The binder covers a surface of a peptidase M15C domain-containing protein built largely from loops, where tryptophan, proline and leucine side chains lie beside acidic residues, with a more basic patch nearby. The binder is a nanobody (VHH) of 119 residues, numbered sequentially along the chain. All structures and effects on binding are computed, and none has been tested by experiment.

Target sequence: MSPSQSRSTLKPASEQLKPAPTLGAGLDVLVNWEFLKSPAHREQIHRAVRDGAHPHILVFEAALVHRLAKIGIPMFATEVWRDASRQDMLYVQGHSKARAGQSPHQYGLAVDIVHGVKAWDMPEKSWKMIGHIGKELASMNGIDIMWGGDFKSLWDPAHWEIRDWKTHKDRSKWPIIRQMSQKLRKSVMAAPPM

Starting nanobody: EVQLVESGGGLVQPGGSLRLSCAASGRTIRGYIMGWFRQAPGQEREFVALIGLFGKSQDYSDSAKGRFTISRDNAKNTVYLQMNSLKPEDTGVYFCAAKRPSSDAFDYWGQGTQVTVSS

In the starting model, binder Arg27, Thr28, Arg30 and Gly31 of CDR1 gather around target Asp121. CDR2 covers target Pro123, Glu124, Trp127 and the loop around Trp155. CDR3 lies against target Trp120 and Asp121 and extends to Arg82, Arg86, Leu90 and His95. Each trial mutates the best design so far, called the parent, and is compared with it.

In trial 1, the predicted binding call for G31A+F54L is a loss. Binder Gly31 hydrogen-bonds through its backbone to target Asp121, whereas alanine only grazes it. Leucine at binder position 54 keeps target Glu124 and Trp155 but no longer reaches Pro123 or Trp127. Either mutation could be responsible, and neither is kept.

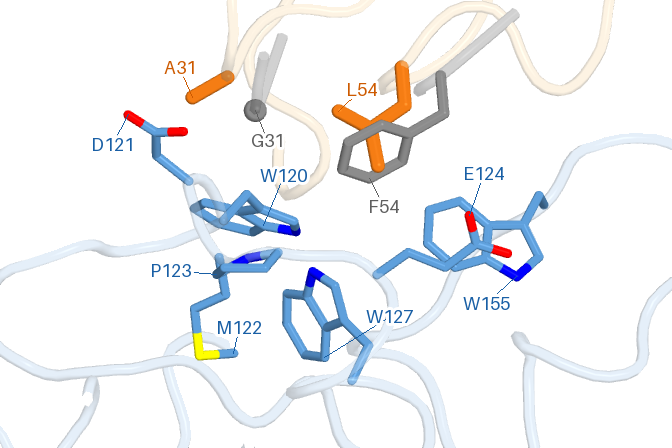
G31A+F54L near target Asp121, Pro123, Trp127 and Trp155, with old side chains in gray, new ones in orange and target residues in blue. Each close-up shows one of several predicted models, with close polar atoms joined by dashes; the text follows the consensus of the predictions, so the two can differ.

Relative to the parent, R100H in trial 2 is predicted to strongly disfavor complex formation. Binder Arg100, in CDR3, rests on target Trp120 and forms a salt bridge with Asp121. Histidine is shorter and mostly neutral, so it probably cannot fill both roles, although the variant cannot be placed reliably on the target.

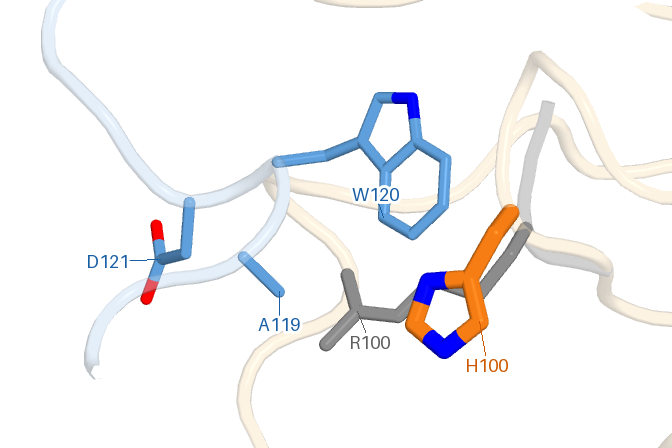
R100H beside target Ala119, Trp120 and Asp121.

Should T28N be adopted in trial 3, the target is expected to be held far more weakly. Binder Thr28 sits against target Asp121, which asparagine scarcely reaches, and binder Phe54 also loses target Trp127. The branched threonine may help shape CDR1, but these modest contact changes do not fully explain so large a loss.

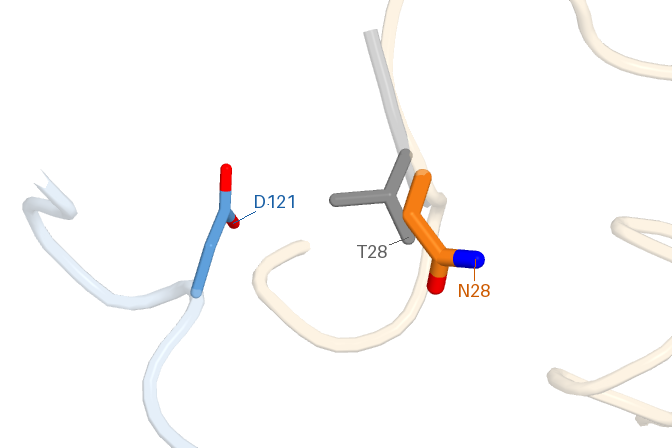
T28N beside target Asp121.

Judged against the parent, the modeled hold of G31T+R100Q in trial 4 is much looser. Binder Thr31 touches target Asp121 without the backbone hydrogen bond of glycine, and neutral Gln100 makes no lasting contact. Binder Arg30 replaces Arg27 in pairing with the aspartate, which apparently does not compensate. The two mutations cannot be weighed separately here.

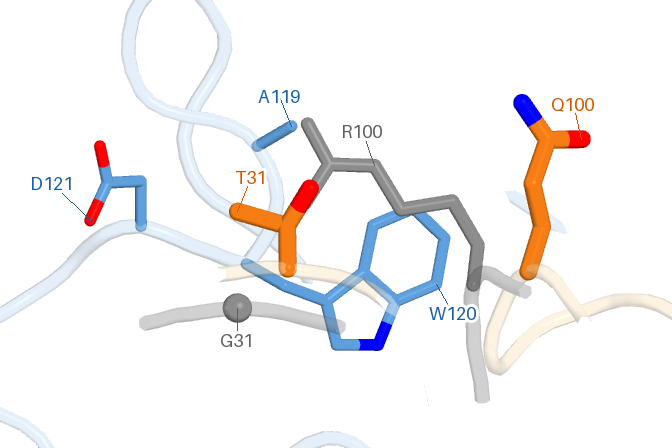
G31T+R100Q beside target Ala119, Trp120 and Asp121.

In trial 5, the computed call for R27Y+F106E is a large loss of binding. Binder Arg27 forms a salt bridge with target Asp121, while binder Phe106 only brushes target His95. The variant has no dependable pose. Removing a positive charge and adding a negative one may suit this partly acidic site poorly, and the starting design remains the parent.

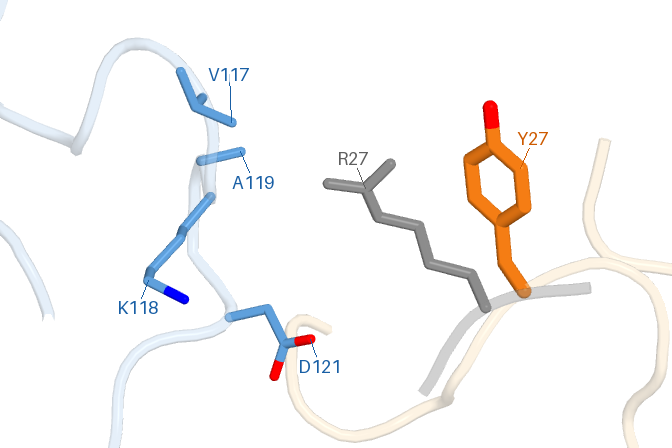
R27Y near target Val117, Lys118, Ala119 and Asp121.

Relative to the parent, S102N+A105G in trial 6 is predicted to favor complex formation. Binder Asn102 lies against target Trp120 as serine did, while Gly105 gives up the contact of alanine with target His95. These contacts do not explain the gain, although a larger polar side chain or a more flexible backbone might let CDR3 settle better. Both mutations are carried forward.

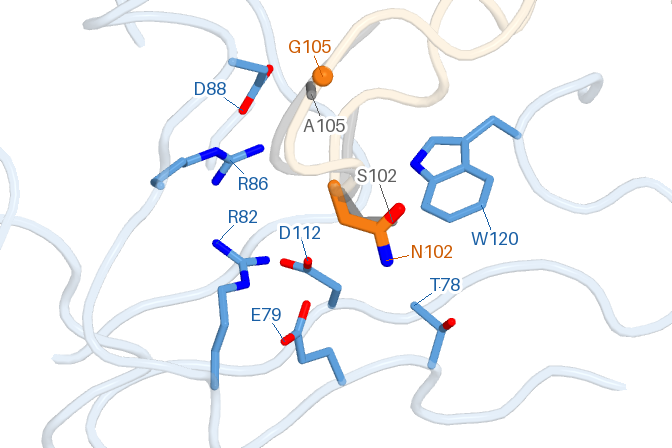
S102N+A105G with target residues including Glu79, Arg82, Arg86 and Trp120.

Should K56I be adopted in trial 7, the model predicts that the target will be held much more weakly. Binder Lys56, in CDR2, lies along target Trp155 and pairs with Glu124. Isoleucine would remove a possible repulsion from target Lys128, but also the salt bridge, which seems to matter more. No reliable complex emerges, and lysine stays.

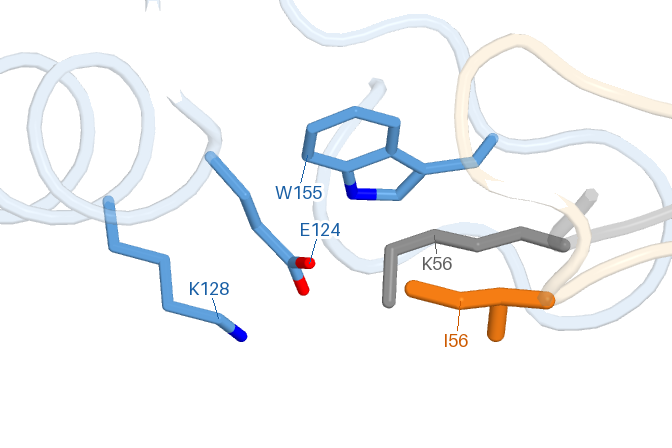
K56I among target Glu124, Lys128 and Trp155.

Judged against the parent, K56F+N102F in trial 8 has a far looser predicted hold. The binder again gives up the charge that pairs with target Glu124, and a bulky ring replaces the amide beside target Trp120. The variant's placement is uncertain. Trial 7 suggests that losing the lysine could suffice, so the effect of N102F remains unknown.

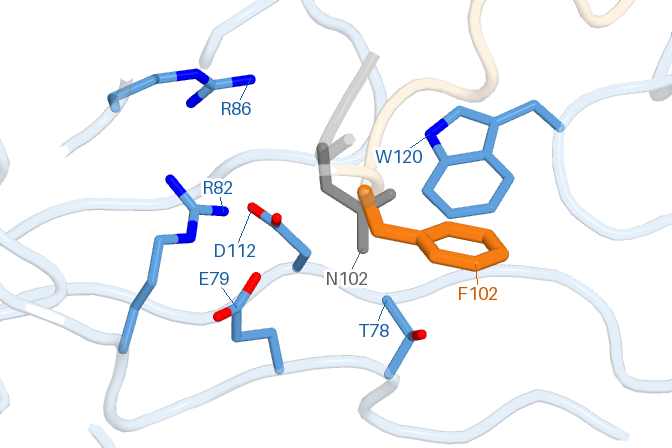
N102F, with the variant laid onto the parent's pose, near target Glu79, Arg82, Arg86 and Trp120.

In trial 9, the predicted binding call for R30M is a gain. In the parent, binder Arg30 touches target Asp121 and hydrogen-bonds to its backbone, without forming a salt bridge. Methionine loses that bond but extends the packing to target Met122 and Pro123. A flexible nonpolar chain plausibly suits these residues better than another charge does, and R30M joins the parent.

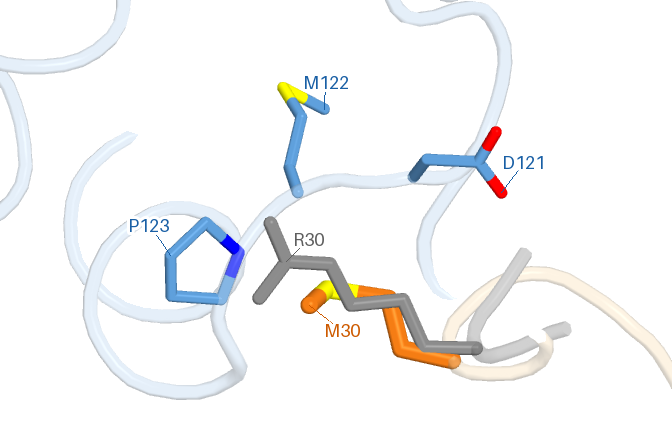
R30M beside target Asp121, Met122 and Pro123.

Relative to this parent, G31N+R100H in trial 10 is computed to strongly disfavor complex formation. The mutations alter both the binder glycine that hydrogen-bonds to target Asp121 and the arginine that pairs with it, and no trustworthy pose results. R100H alone is already very costly in trial 2, so little can be inferred about the asparagine.

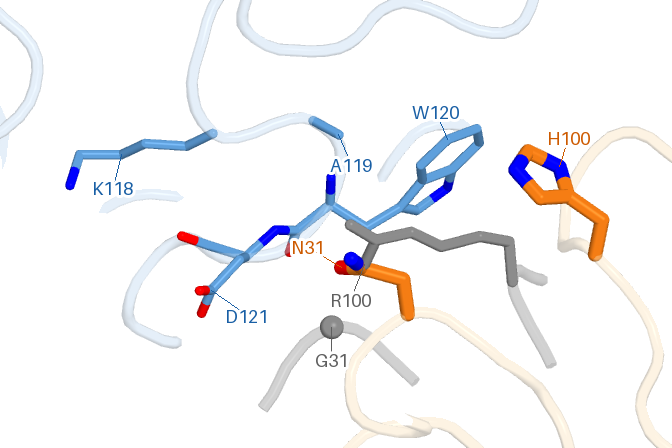
G31N+R100H near target Lys118, Ala119, Trp120 and Asp121.

Should G31W be adopted in trial 11, the target is expected to be held far more weakly. This mutation isolates binder position 31, where glycine brings its backbone close to target Asp121. The variant cannot be positioned with confidence. An indole probably obstructs that close approach, consistent with the loss of the hydrogen bond in the earlier alanine and threonine variants.

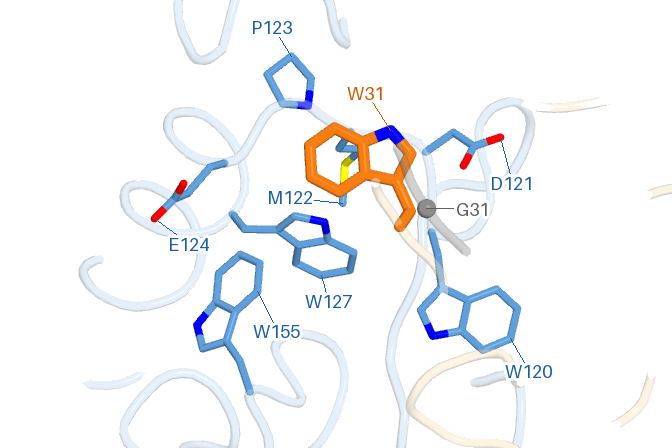
G31W with target residues including Trp120, Asp121, Met122 and Trp155.

Judged against the parent, the predicted hold of R100I in trial 12 is looser. Isoleucine preserves packing against target Trp120 but cannot form the salt bridge with Asp121. Binder Arg27, Thr28 and Gly31 lose their interactions with that aspartate too. Nonpolar contact alone thus seems insufficient, and the arginine may help position the aspartate for CDR1.

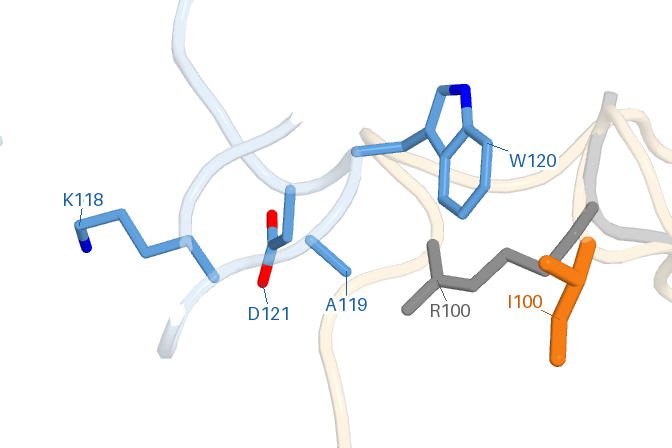
R100I near target Lys118, Ala119, Trp120 and Asp121.

In trial 13, the computed binding call for S57Q+D104L is essentially no change. Binder Gln57 keeps the contact of serine with target Leu154 and adds a hydrogen bond to the Trp155 backbone. Binder position 104 exchanges a backbone hydrogen bond to target His95 for packing against Leu90. The effects may be small or may cancel, and the parent is retained.

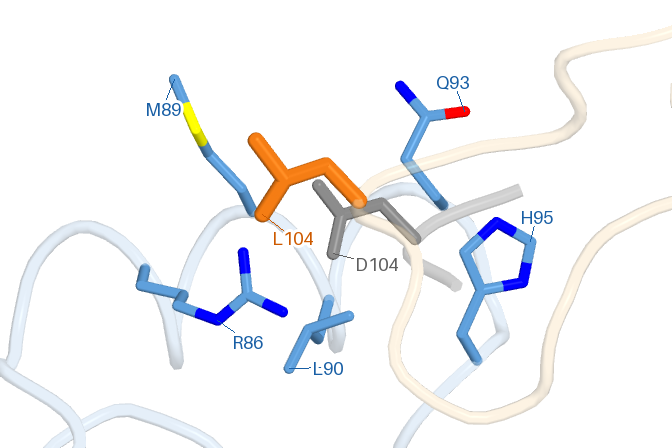
D104L among target Arg86, Met89, Leu90, Gln93 and His95.

Relative to the parent, R100P+G105A in trial 14 is predicted to strongly disfavor complex formation. Proline removes the side chain that engages target Trp120 and Asp121, and it constrains the CDR3 backbone. Alanine restores the starting binder residue near target His95. Earlier trials make proline the likelier cause, but the pose is unreliable and neither mutation is isolated.

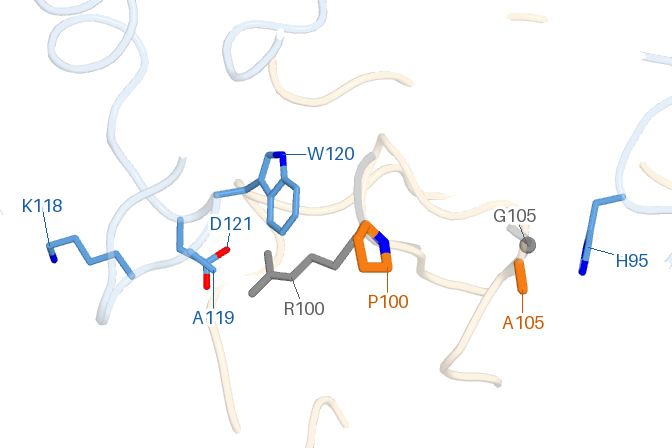
R100P+G105A, with the variant laid onto the parent's pose, near target His95, Trp120 and Asp121.

Should S57G+K99R be adopted in trial 15, the target is expected to be held more tightly. Binder Gly57 only skims target Ser153 and Leu154, where serine packed against the leucine. Binder Arg99 just reaches target Leu90 and His95, whereas lysine had no stable contact. Nearby, the backbones of binder Lys56 and target Trp155 form a new hydrogen bond, perhaps allowed by the flexible glycine, although some contacts with target His95, Pro123 and Trp127 lapse. Neither mutation can be credited alone, and both are carried forward.

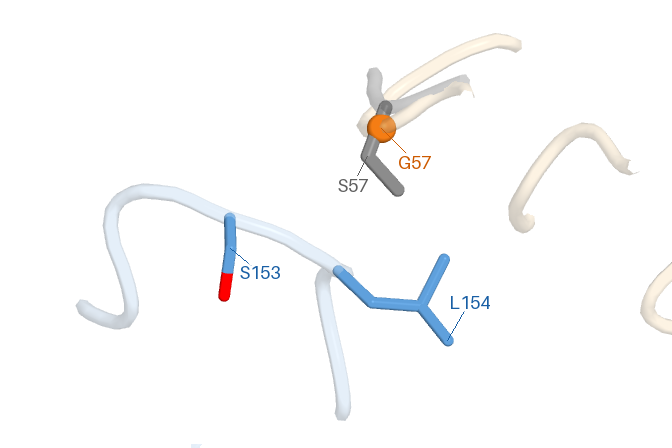
S57G, with the old binder laid onto the new pose, beside target Ser153 and Leu154.

Judged against the new parent, the modeled hold of G57E in trial 16 is looser. Glutamate packs against target Leu154 and Trp155 and hydrogen-bonds to the latter's backbone, making more contact than glycine. However, the backbone bond between binder Lys56 and target Trp155 disappears, suggesting that this pairing is worth more than the added side-chain contacts.

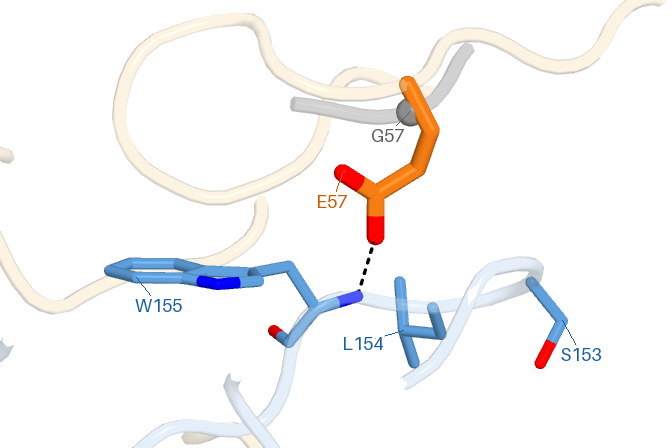
G57E, with the old binder laid onto the new pose, beside target Ser153, Leu154 and Trp155.

In trial 17, the predicted binding call for F54L alone is a loss. As in trial 1, leucine retains target Glu124 and Trp155 but loses Pro123. Binder Met30 also leaves target Met122, while binder Leu53 gains target Trp120. The broad phenyl ring probably spans the space between proline and tryptophan better, and phenylalanine stays.

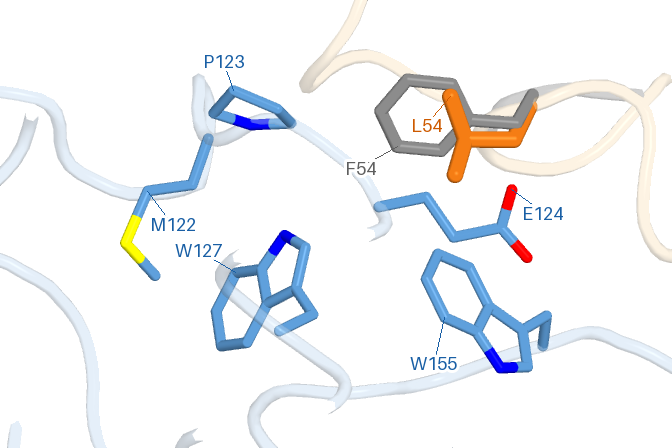
F54L among target Met122, Pro123, Glu124, Trp127 and Trp155.

Relative to the parent, Q58T+D104T in trial 18 is predicted to leave complex formation about unchanged. Neither residue at binder position 58 contacts the target steadily. Binder Thr104 still rests against target Arg86 but lacks the salt bridge made by aspartate, which suggests that this charge pair contributes little. The mutations are not kept.

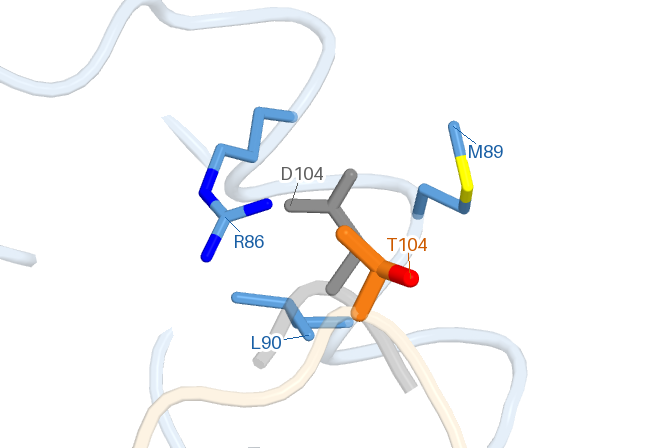
D104T near target Arg86, Met89 and Leu90.

The best design overall is that of trial 15, carrying R30M+S57G+K99R+S102N+A105G. It is predicted to bind far better than the starting nanobody, and its interface is modeled with confidence.

Final nanobody: EVQLVESGGGLVQPGGSLRLSCAASGRTIMGYIMGWFRQAPGQEREFVALIGLFGKGQDYSDSAKGRFTISRDNAKNTVYLQMNSLKPEDTGVYFCAARRPNSDGFDYWGQGTQVTVSS

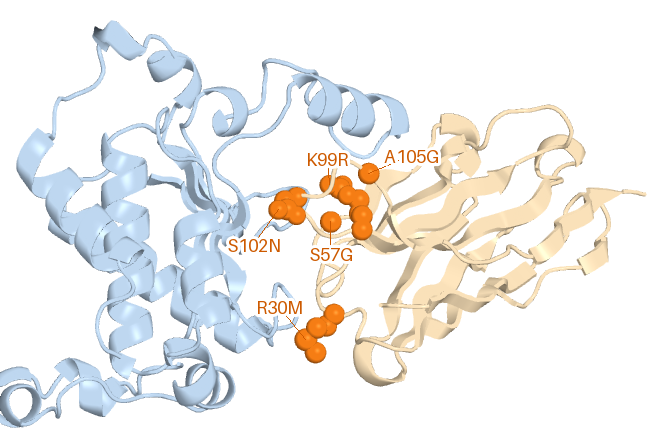
The whole final complex, with the target in pale blue, the binder in pale orange and side chains that differ from the start as orange spheres.

The predictions favor a binder organized around target Trp120 and Asp121. Binder position 100 prefers arginine, which supplies both packing and charge, and position 31 prefers glycine, which lets the backbone approach the aspartate. Binder Thr28 and, on less direct evidence, Arg27 support this arrangement, while nonpolar Met30 extends it to target Met122. Binder Pro101 and Asn102 also cover target Trp120.

Around target Glu124 and Trp155, the predictions favor an aromatic ring at binder position 54, a long positive side chain at 56 and glycine at 57, with the two backbones hydrogen-bonded. Binder Asn102 and Gly105 are supported only as a pair, and Arg99 only alongside Gly57, whereas positions 58 and 104 appear tolerant. The changes to avoid are removing the positive charge at binder position 56 or 100, adding bulk at 31, replacing Thr28 with asparagine or Phe54 with leucine, and gaining side-chain contacts at 57 at the expense of the neighboring backbone bond.